# Fitting a nanobody to an acidic site on a DUF2251 protein

The site on this DUF2251 domain-containing protein, from the Terrabacteria group, posed a mixed chemical problem: hydrophobic side chains on its strands lay beside loops rich in carboxylates. Covering greasy surface is generally favorable, but burying a carboxylate without a polar partner is costly.

Target sequence: MSHQEESFVVDSLSPDGKWLCVFEDDGETGYLYFCPMDTAGEMQGIADALWIYNQISPSIFECEKVHIIWSEDSLKAILIVDGEGWGMFDLSRRRKLSAPRIDNSIVSIPLETWNDGIQPQQGEPLNFEVTNE

Starting nanobody: EVQLVESGGGLVQPGGSLRLSCAASGFTRVIIGRGWFRQAPGQEREFVALIRIFSGRPDYSDSARGRFTISRDNAKNTVYLQMNSLKPEDTGVYFCAASTTYRLRLPEDVEYWGQGTQVTVSS

Co-folded model of the target and the binder:
């Protein structure tokens, strides 16, 4: 059976309800998306996206657990694949970070990065402004 | 509930162009696939194009490839079909479609349909 036309999607709503983080493998690439939510719970587009991988082997469908974890304050979200951090958004630092590659293998984002936030020299800036309104 | 509203249909000469729009509202589930089907009188609805909402990657029927372009504006929850080099065989009612999957190539895979907009290509 080919998975080229199948999707793998997991999502997680932030604790404050303002954001939906969505991981999608569309059969060719894996991306983590960051989406604003309105007060009625409707997704209002895609504010940002973070590349995770082109093609992986074995397929994401063969992973045991793929999920997204939020910090309690709704300011950080991380994609966890079988216990490893593969992509992270950090609203307070206004950055996003894909897991690094070593010898073509994805290497987990360290727990320290989750705890301390993405440092200014790591990752990329967010493509949107974070507001308190 | 999801509501899908098409617009932009009309009468056009062969070789002409039309741009169809499909505005959506009421999403309470994550919709990942949006697309277009068309139906000529007495025929089954046939696939025209789909777009993966998050990645933006399109797919087309053989008859549409090279002439039609599907796109989306996620801020407006709207999907477009730009139809160029229109031919009489493109005549029909065009329906927008949506799903929580990418399976949008057969009518039975579609979870939500619009009401349809008429496209007529005639000299």
């Amino acid at each position: 059976m080919s998975h080229q036309e199948e999707s793998f999607v997991v999502d997680s709503l932030s604790p404050d309800g303002k954001w939906l983080c969505v991981f999608e493998d569309d059969g060719e690439t894996g991306y983590l998306y960051f989406c604003p939510m309105d007060t009625a719970g409707e997704m209002q587009g895609i504010a940002d996206a973070l590349w995770i991988y082109n093609q992986i082997s074995p397929s994401i469908f063969e992973c045991e657990k793929v999920h997204i974890i939020w910090s309690e304050d709704s300011l950080k979200a991380i994609l966890i694949v079988d216990g490893e951090g593969w992509g992270m958004f950090d609203l307070s630092r206004r950055r996003k970070l894909s897991a690094p590659r070593i010898d073509n293998s994805i290497v987990s984002i360290p727990l320290e990065t989750w705890n301390d936030g993405i440092q200014p020299q790591q990752g990329e800036p967010l493509n949107f402004e974070v507001t308190n309104e | 509930e999801v509501q899908l509203v098409e617009s932009g249909g009309g009468l056009v000469q062969p070789g002409g162009s039309l741009r169809l729009s499909c505005a959506a509202s009421g999403f309470t589930r994550v919709i990942i696939g949006r697309g277009w089907f068309r139906q000529a009188p007495g025929q089954e609805r046939e696939f025209v194009a789909l777009i993966r909402i998050f990645s933006g990657r399109p797919d087309y029927s053989d008859s549409a490839r090279g002439r039609f372009t599907i796109s989306r504006d996620n801020a407006k929850n709207t999907v477009y079909l730009q139809m160029n080099s229109l031919k009489p065989e493109d005549t029909g009612v065009y329906f927008c479609a949506a799903s929580t999957t990418y399976r949008l190539r057969l009518p039975e895979d579609v979870e939500y349909w619009g009401q349809g907009t008429q496209v007529t290509v005639s000299s």

All structures and binding outcomes here were computed, not measured. Numbering runs sequentially along each chain, without an antibody scheme. Each mutant was built on and compared with the incumbent, the best design up to that point.

## Serine 55 to phenylalanine

This CDR2 mutation was predicted to diminish binding sharply. Ser55 had hydrogen-bonded to target Asp26, and the mutant could not be placed reliably. A bulky ring with no hydroxyl probably suited that carboxylate poorly.

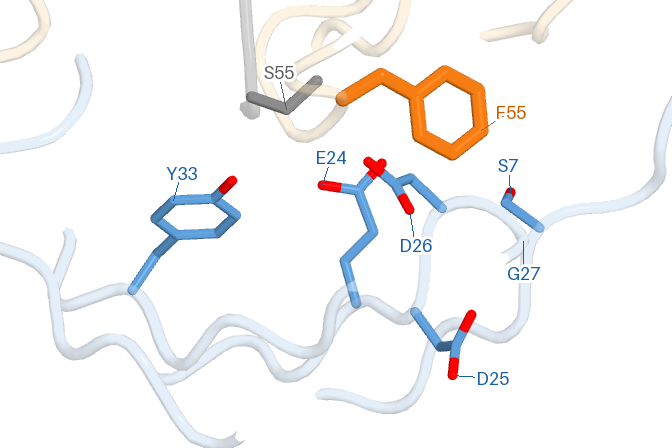
Serine 55 to phenylalanine near target Glu24 and Asp26, with the old side chain gray, the new one orange and target residues blue. Each close-up shows one of several predicted models, with close polar atoms joined by dashes; the text follows the consensus of the predictions, so the two can differ.

## Arginine 105 to tyrosine

Predicted binding was essentially unchanged by this CDR3 mutation. Neither residue held a lasting contact with the target, and the starting design remained the incumbent.

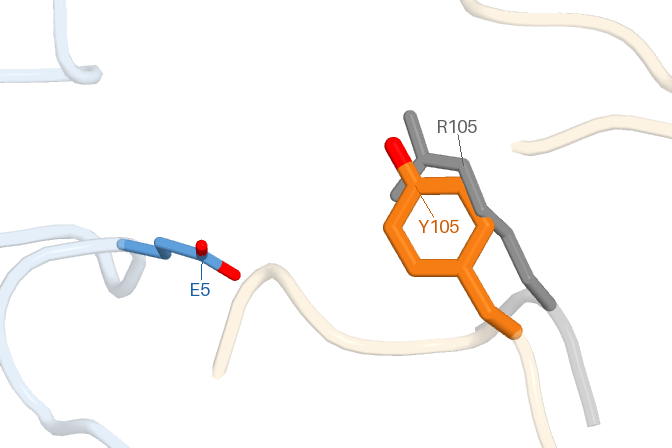
Arginine 105 to tyrosine, with target Glu5.

## Tyrosine 102 to glycine

Glycine at this CDR3 position was predicted to boost binding greatly and was carried forward. Tyr102 had rested against target Ser7 and Asp26 and hydrogen-bonded to Glu24, whereas glycine only grazed Glu5.

The gains came elsewhere. Binder Arg52 hydrogen-bonded to the backbone of target Glu5, while binder Thr101 settled against target Glu6 and paired backbone to backbone with Ser7. Removing the ring may have let these neighbors approach the target loop.

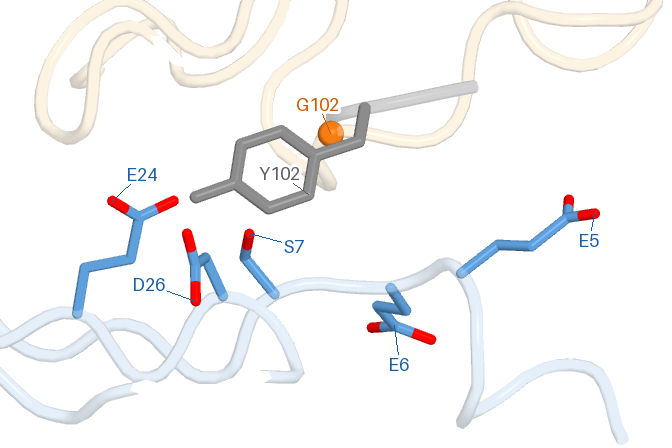
Tyrosine 102 to glycine, with target Glu5, Ser7, Glu24 and Asp26.

## Phenylalanine 27 to methionine and phenylalanine 54 to glutamate

Together, these were predicted to diminish binding severely, and no convincing complex emerged. Phe27 in CDR1 had merely brushed target Glu42, but Phe54 in CDR2 had covered target Val22, Tyr33, Met43 and Ile46. Putting a charge on that hydrophobic patch was the likelier cause, though it was not tested alone.

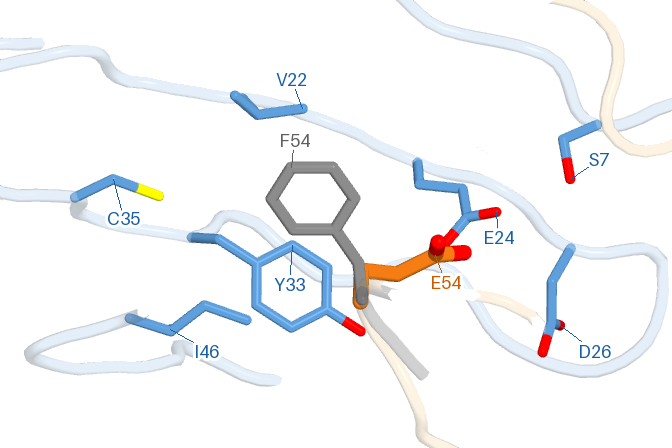
Phenylalanine 54 to glutamate, overlaid on the incumbent's pose, with target Val22, Tyr33 and Ile46.

## Arginine 52 to histidine and serine 55 to asparagine

Predicted binding fell steeply with this CDR2 pair, and the pose became uncertain. Arg52 had hydrogen-bonded to target Ser7 and the Glu5 backbone, and Ser55 to target Asp26. Both replacements were polar, suggesting that reach, charge or geometry also mattered.

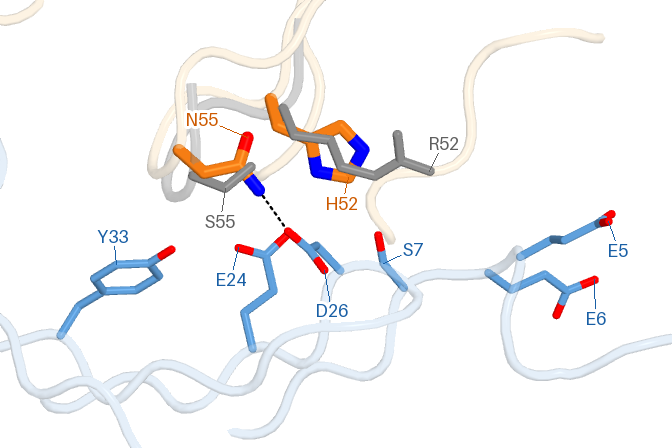
Arginine 52 to histidine and serine 55 to asparagine, with target Glu5, Ser7 and Asp26.

## Isoleucine 32 to tyrosine, leucine 106 to arginine and glutamate 108 to aspartate

This mutant was predicted to boost binding and became the incumbent. In CDR1, Tyr32 kept isoleucine's contact with target Val9, reached Val22 and hydrogen-bonded to Asp11. A ring tipped with a hydroxyl plausibly suited this boundary between greasy and acidic surface.

The pose also shifted, bringing binder Phe54 against target Cys35 and breaking binder Arg57's salt bridge to target Asp26. CDR3 positions 106 and 108 made no persistent contact before or after, but their contribution could not be excluded.

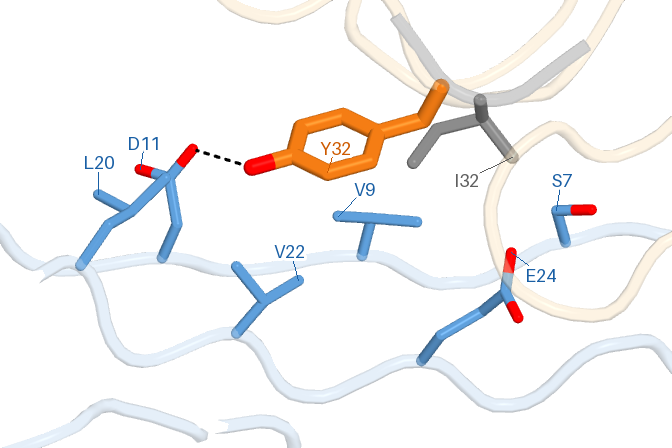
Isoleucine 32 to tyrosine, with target Val9, Asp11 and Val22.

## Phenylalanine 54 to isoleucine and arginine 57 to asparagine

These CDR2 mutations were predicted to diminish binding. Ile54 still covered most of the hydrophobic patch but missed target Met43. Asn57 hydrogen-bonded to target Asp26, giving up arginine's salt bridge to Glu28, and binder Ser55 lost its hydrogen bonds. Either mutation could have been responsible.

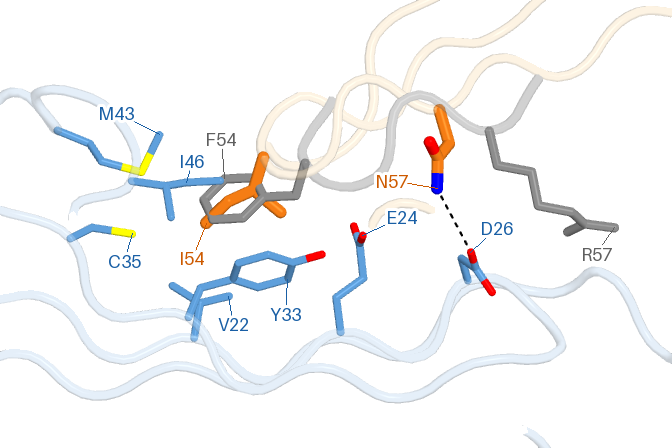
Phenylalanine 54 to isoleucine and arginine 57 to asparagine, with target Val22, Asp26, Tyr33 and Met43.

## Arginine 103 to lysine

Lysine here was predicted to diminish binding greatly. Arg103 in CDR3 had lain against target Glu6 and hydrogen-bonded to the Ser7 backbone, while lysine found no stable partner. Since the charge was preserved, arginine's flat, hydrogen-bonding guanidinium group was probably what counted.

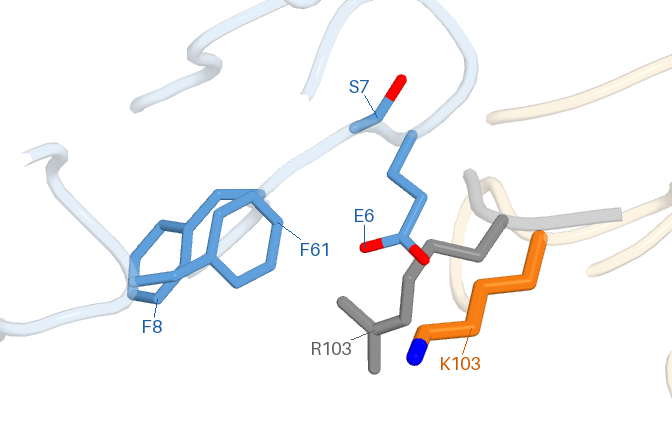
Arginine 103 to lysine, with target Glu6 and Ser7.

## Arginine 52 to tyrosine, arginine 57 to histidine and threonine 101 to isoleucine

A large loss of binding was predicted, with no dependable pose. Both arginines had hydrogen-bonded to the backbone of target Asp26, and Arg57 had paired with target Glu28. Thr101 had made only glancing contact, so removing positive charge beside the acidic loop seemed the likelier explanation.

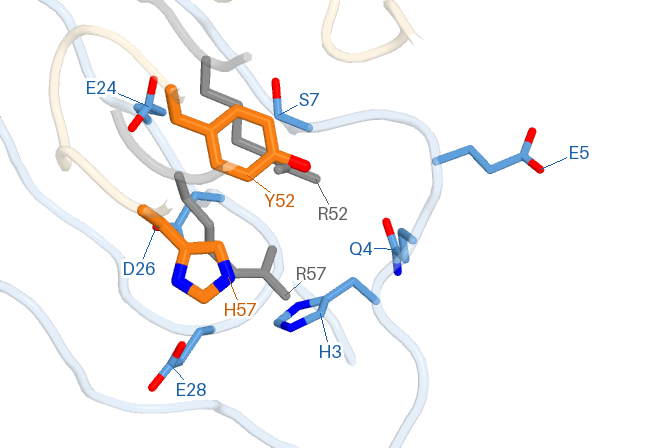
Arginine 52 to tyrosine and arginine 57 to histidine, with target Glu5, Asp26 and Glu28.

## Arginine 52 to asparagine and serine 55 to glycine

This pair was predicted to diminish binding heavily, leaving the binder's placement unresolved. The original residues had supported a hydrogen-bond network across target Glu5, Ser7, Glu24 and Asp26, which the shorter replacements presumably could not span.

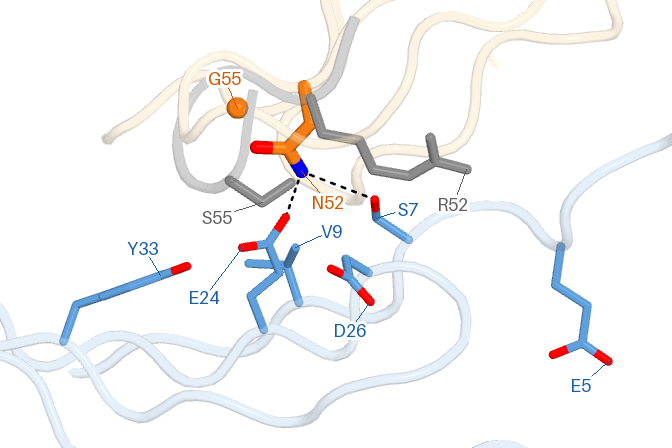
Arginine 52 to asparagine and serine 55 to glycine, with target Ser7, Glu24 and Asp26.

## Glycine 33 to leucine and glutamate 111 to serine

A boost in binding was predicted, and both mutations were kept. Leu33 in CDR1 only skimmed target Ser7, and position 111 in CDR3 had no consistent contact either way. Elsewhere, binder Arg57 regained its salt bridge to target Asp26, and binder Gly102 formed a backbone hydrogen bond with target Ser7.

The mutated residues' own contacts did not explain the gain. Leucine may have steadied the loops, or losing a carboxylate may have eased repulsion from the acidic target.

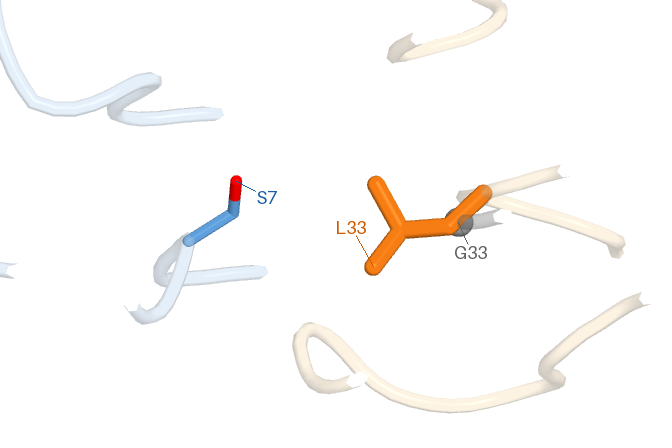
Glycine 33 to leucine, with target Ser7.

## Serine 55 to phenylalanine and glycine 102 to asparagine

The combination was predicted to diminish binding drastically and gave no trustworthy pose. Ser55 had hydrogen-bonded to target Glu24 and Asp26, and Gly102 to the target's Ser7 backbone. Phe55 had already fared badly alone, so asparagine's share remained unknown.

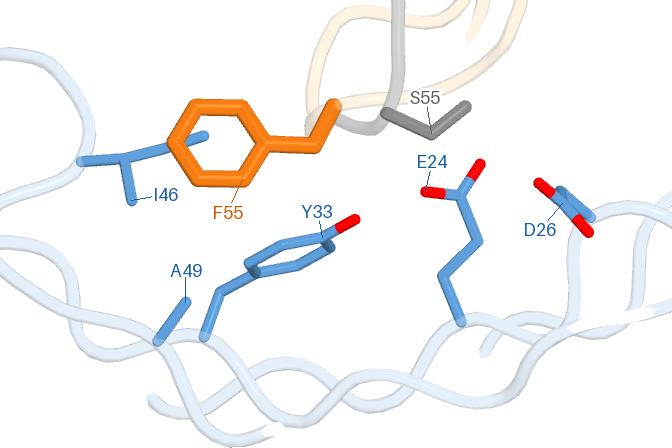
Serine 55 to phenylalanine, with target Glu24, Asp26 and Tyr33.

## Arginine 52 to glutamine

Glutamine was predicted to diminish binding sharply. It preserved the hydrogen bond to target Ser7 and the contact with Asp26, but no longer lay against Glu24, which also lost a hydrogen bond from binder Ser55. This single mutation suggested that neutral hydrogen bonding could not replace arginine's charge and length.

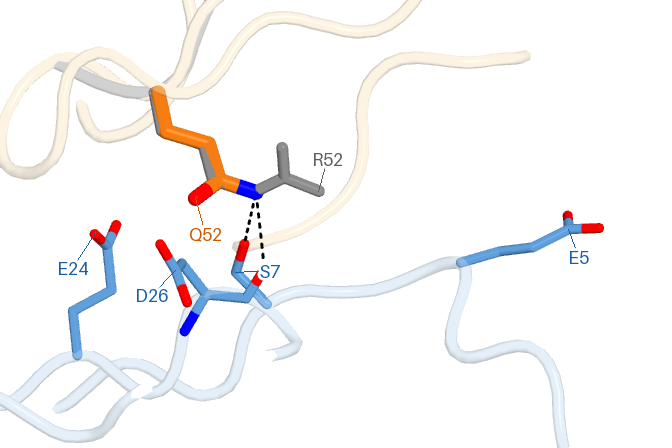
Arginine 52 to glutamine, with target Ser7, Glu24 and Asp26.

## Glycine 26 to asparagine and serine 55 to arginine

Predicted binding diminished in this mutant. Position 26 in CDR1 brushed target Glu42 as before. Arg55 replaced serine's hydrogen bonds with salt bridges to target Asp26 and Glu28 and contacts with Thr29 and Tyr31, but binder Arg57 lost its own bridge to Asp26. The arginines may have competed for that partner.

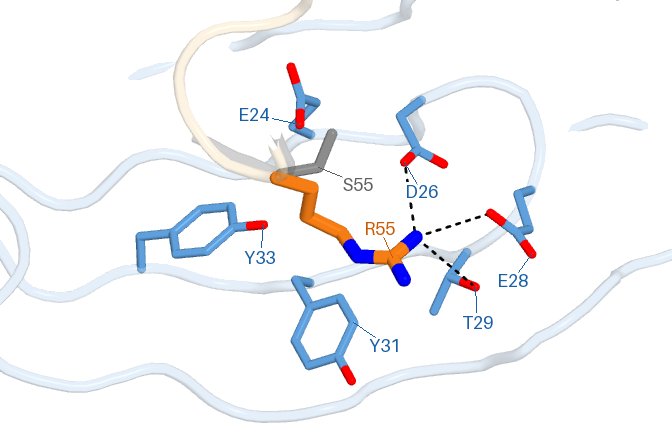
Serine 55 to arginine, with target Asp26, Glu28, Thr29 and Tyr31.

## Glycine 102 to arginine

This mutation was predicted to diminish binding severely. Arginine contacted target Ser7 and Val9, but glycine's backbone bond to Ser7 disappeared, and binder Tyr32 left target Val22. As with tyrosine at 102, a large side chain apparently made its own contacts at its neighbors' expense.

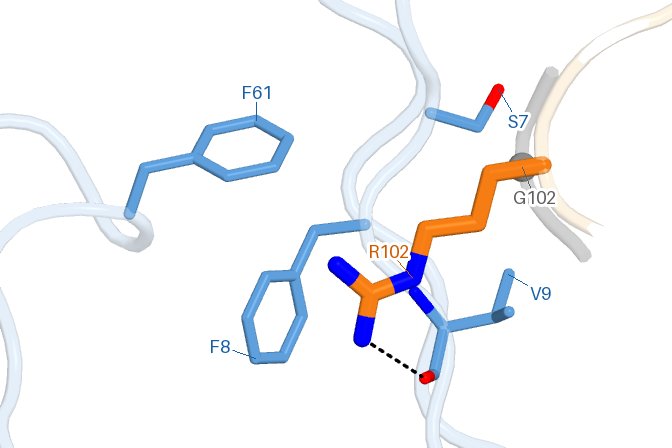
Glycine 102 to arginine, with target Ser7 and Val9.

## Valine 30 to tyrosine, leucine 33 to glutamine and arginine 52 to lysine

Diminished binding was predicted for this set. Val30 in CDR1 had nestled against target Asp11 and Leu20, whereas Tyr30 made no lasting contact. Gln33 and Lys52 both hydrogen-bonded to target Ser7, but lysine lacked arginine's contact with Glu24. The drop was milder than with Gln52, hinting that charge helped, although the accompanying mutations clouded that comparison.

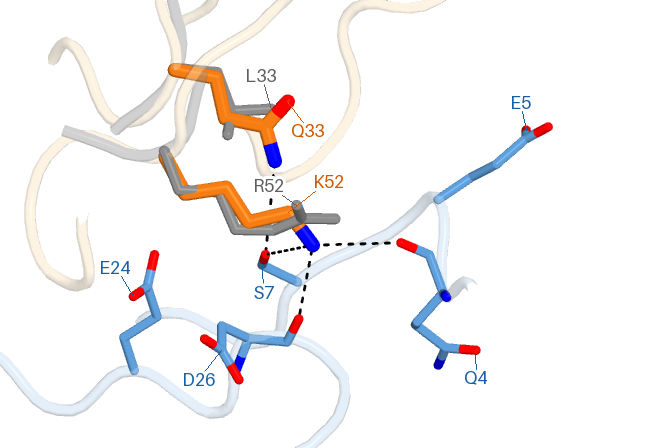
Arginine 52 to lysine and leucine 33 to glutamine, with target Ser7, Glu24 and Asp26.

## What this target wants from a binder

The best design carried Tyr32, Leu33, Gly102, Arg106, Asp108 and Ser111. It had a confidently modelled interface and was predicted to bind far better than the start.

Final sequence: EVQLVESGGGLVQPGGSLRLSCAASGFTRVIYLRGWFRQAPGQEREFVALIRIFSGRPDYSDSARGRFTISRDNAKNTVYLQMNSLKPEDTGVYFCAASTTGRLRRPDDVSYWGQGTQVTVSS

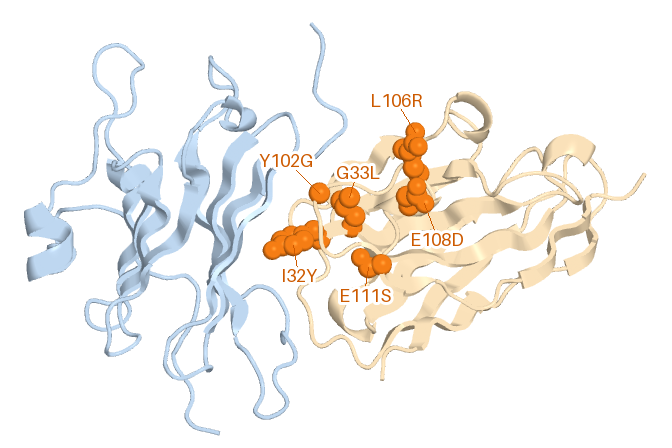
The final complex, with the target pale blue, the binder pale orange and side chains that differ from the start as orange spheres.

On the target's strands, the predictions favored hydrophobic cover: binder Phe54 over the patch around target Val22 and Tyr33, a compact Val30 against target Leu20, and Tyr32 offering its hydroxyl to target Asp11.

Along the acidic loops, they favored arginine at binder positions 52 and 103 and, less certainly, 57, with a small hydrogen-bonding serine at 55. Glycine at 102 appeared to allow close backbone pairing with target Ser7. Binder Arg105 formed a salt bridge with target Glu5 in the final model, though replacing it in the starting design had made little difference.

The predictions argued against bulk at 55 or 102, against shortening or neutralizing the central arginines, and probably against a charge on the hydrophobic patch.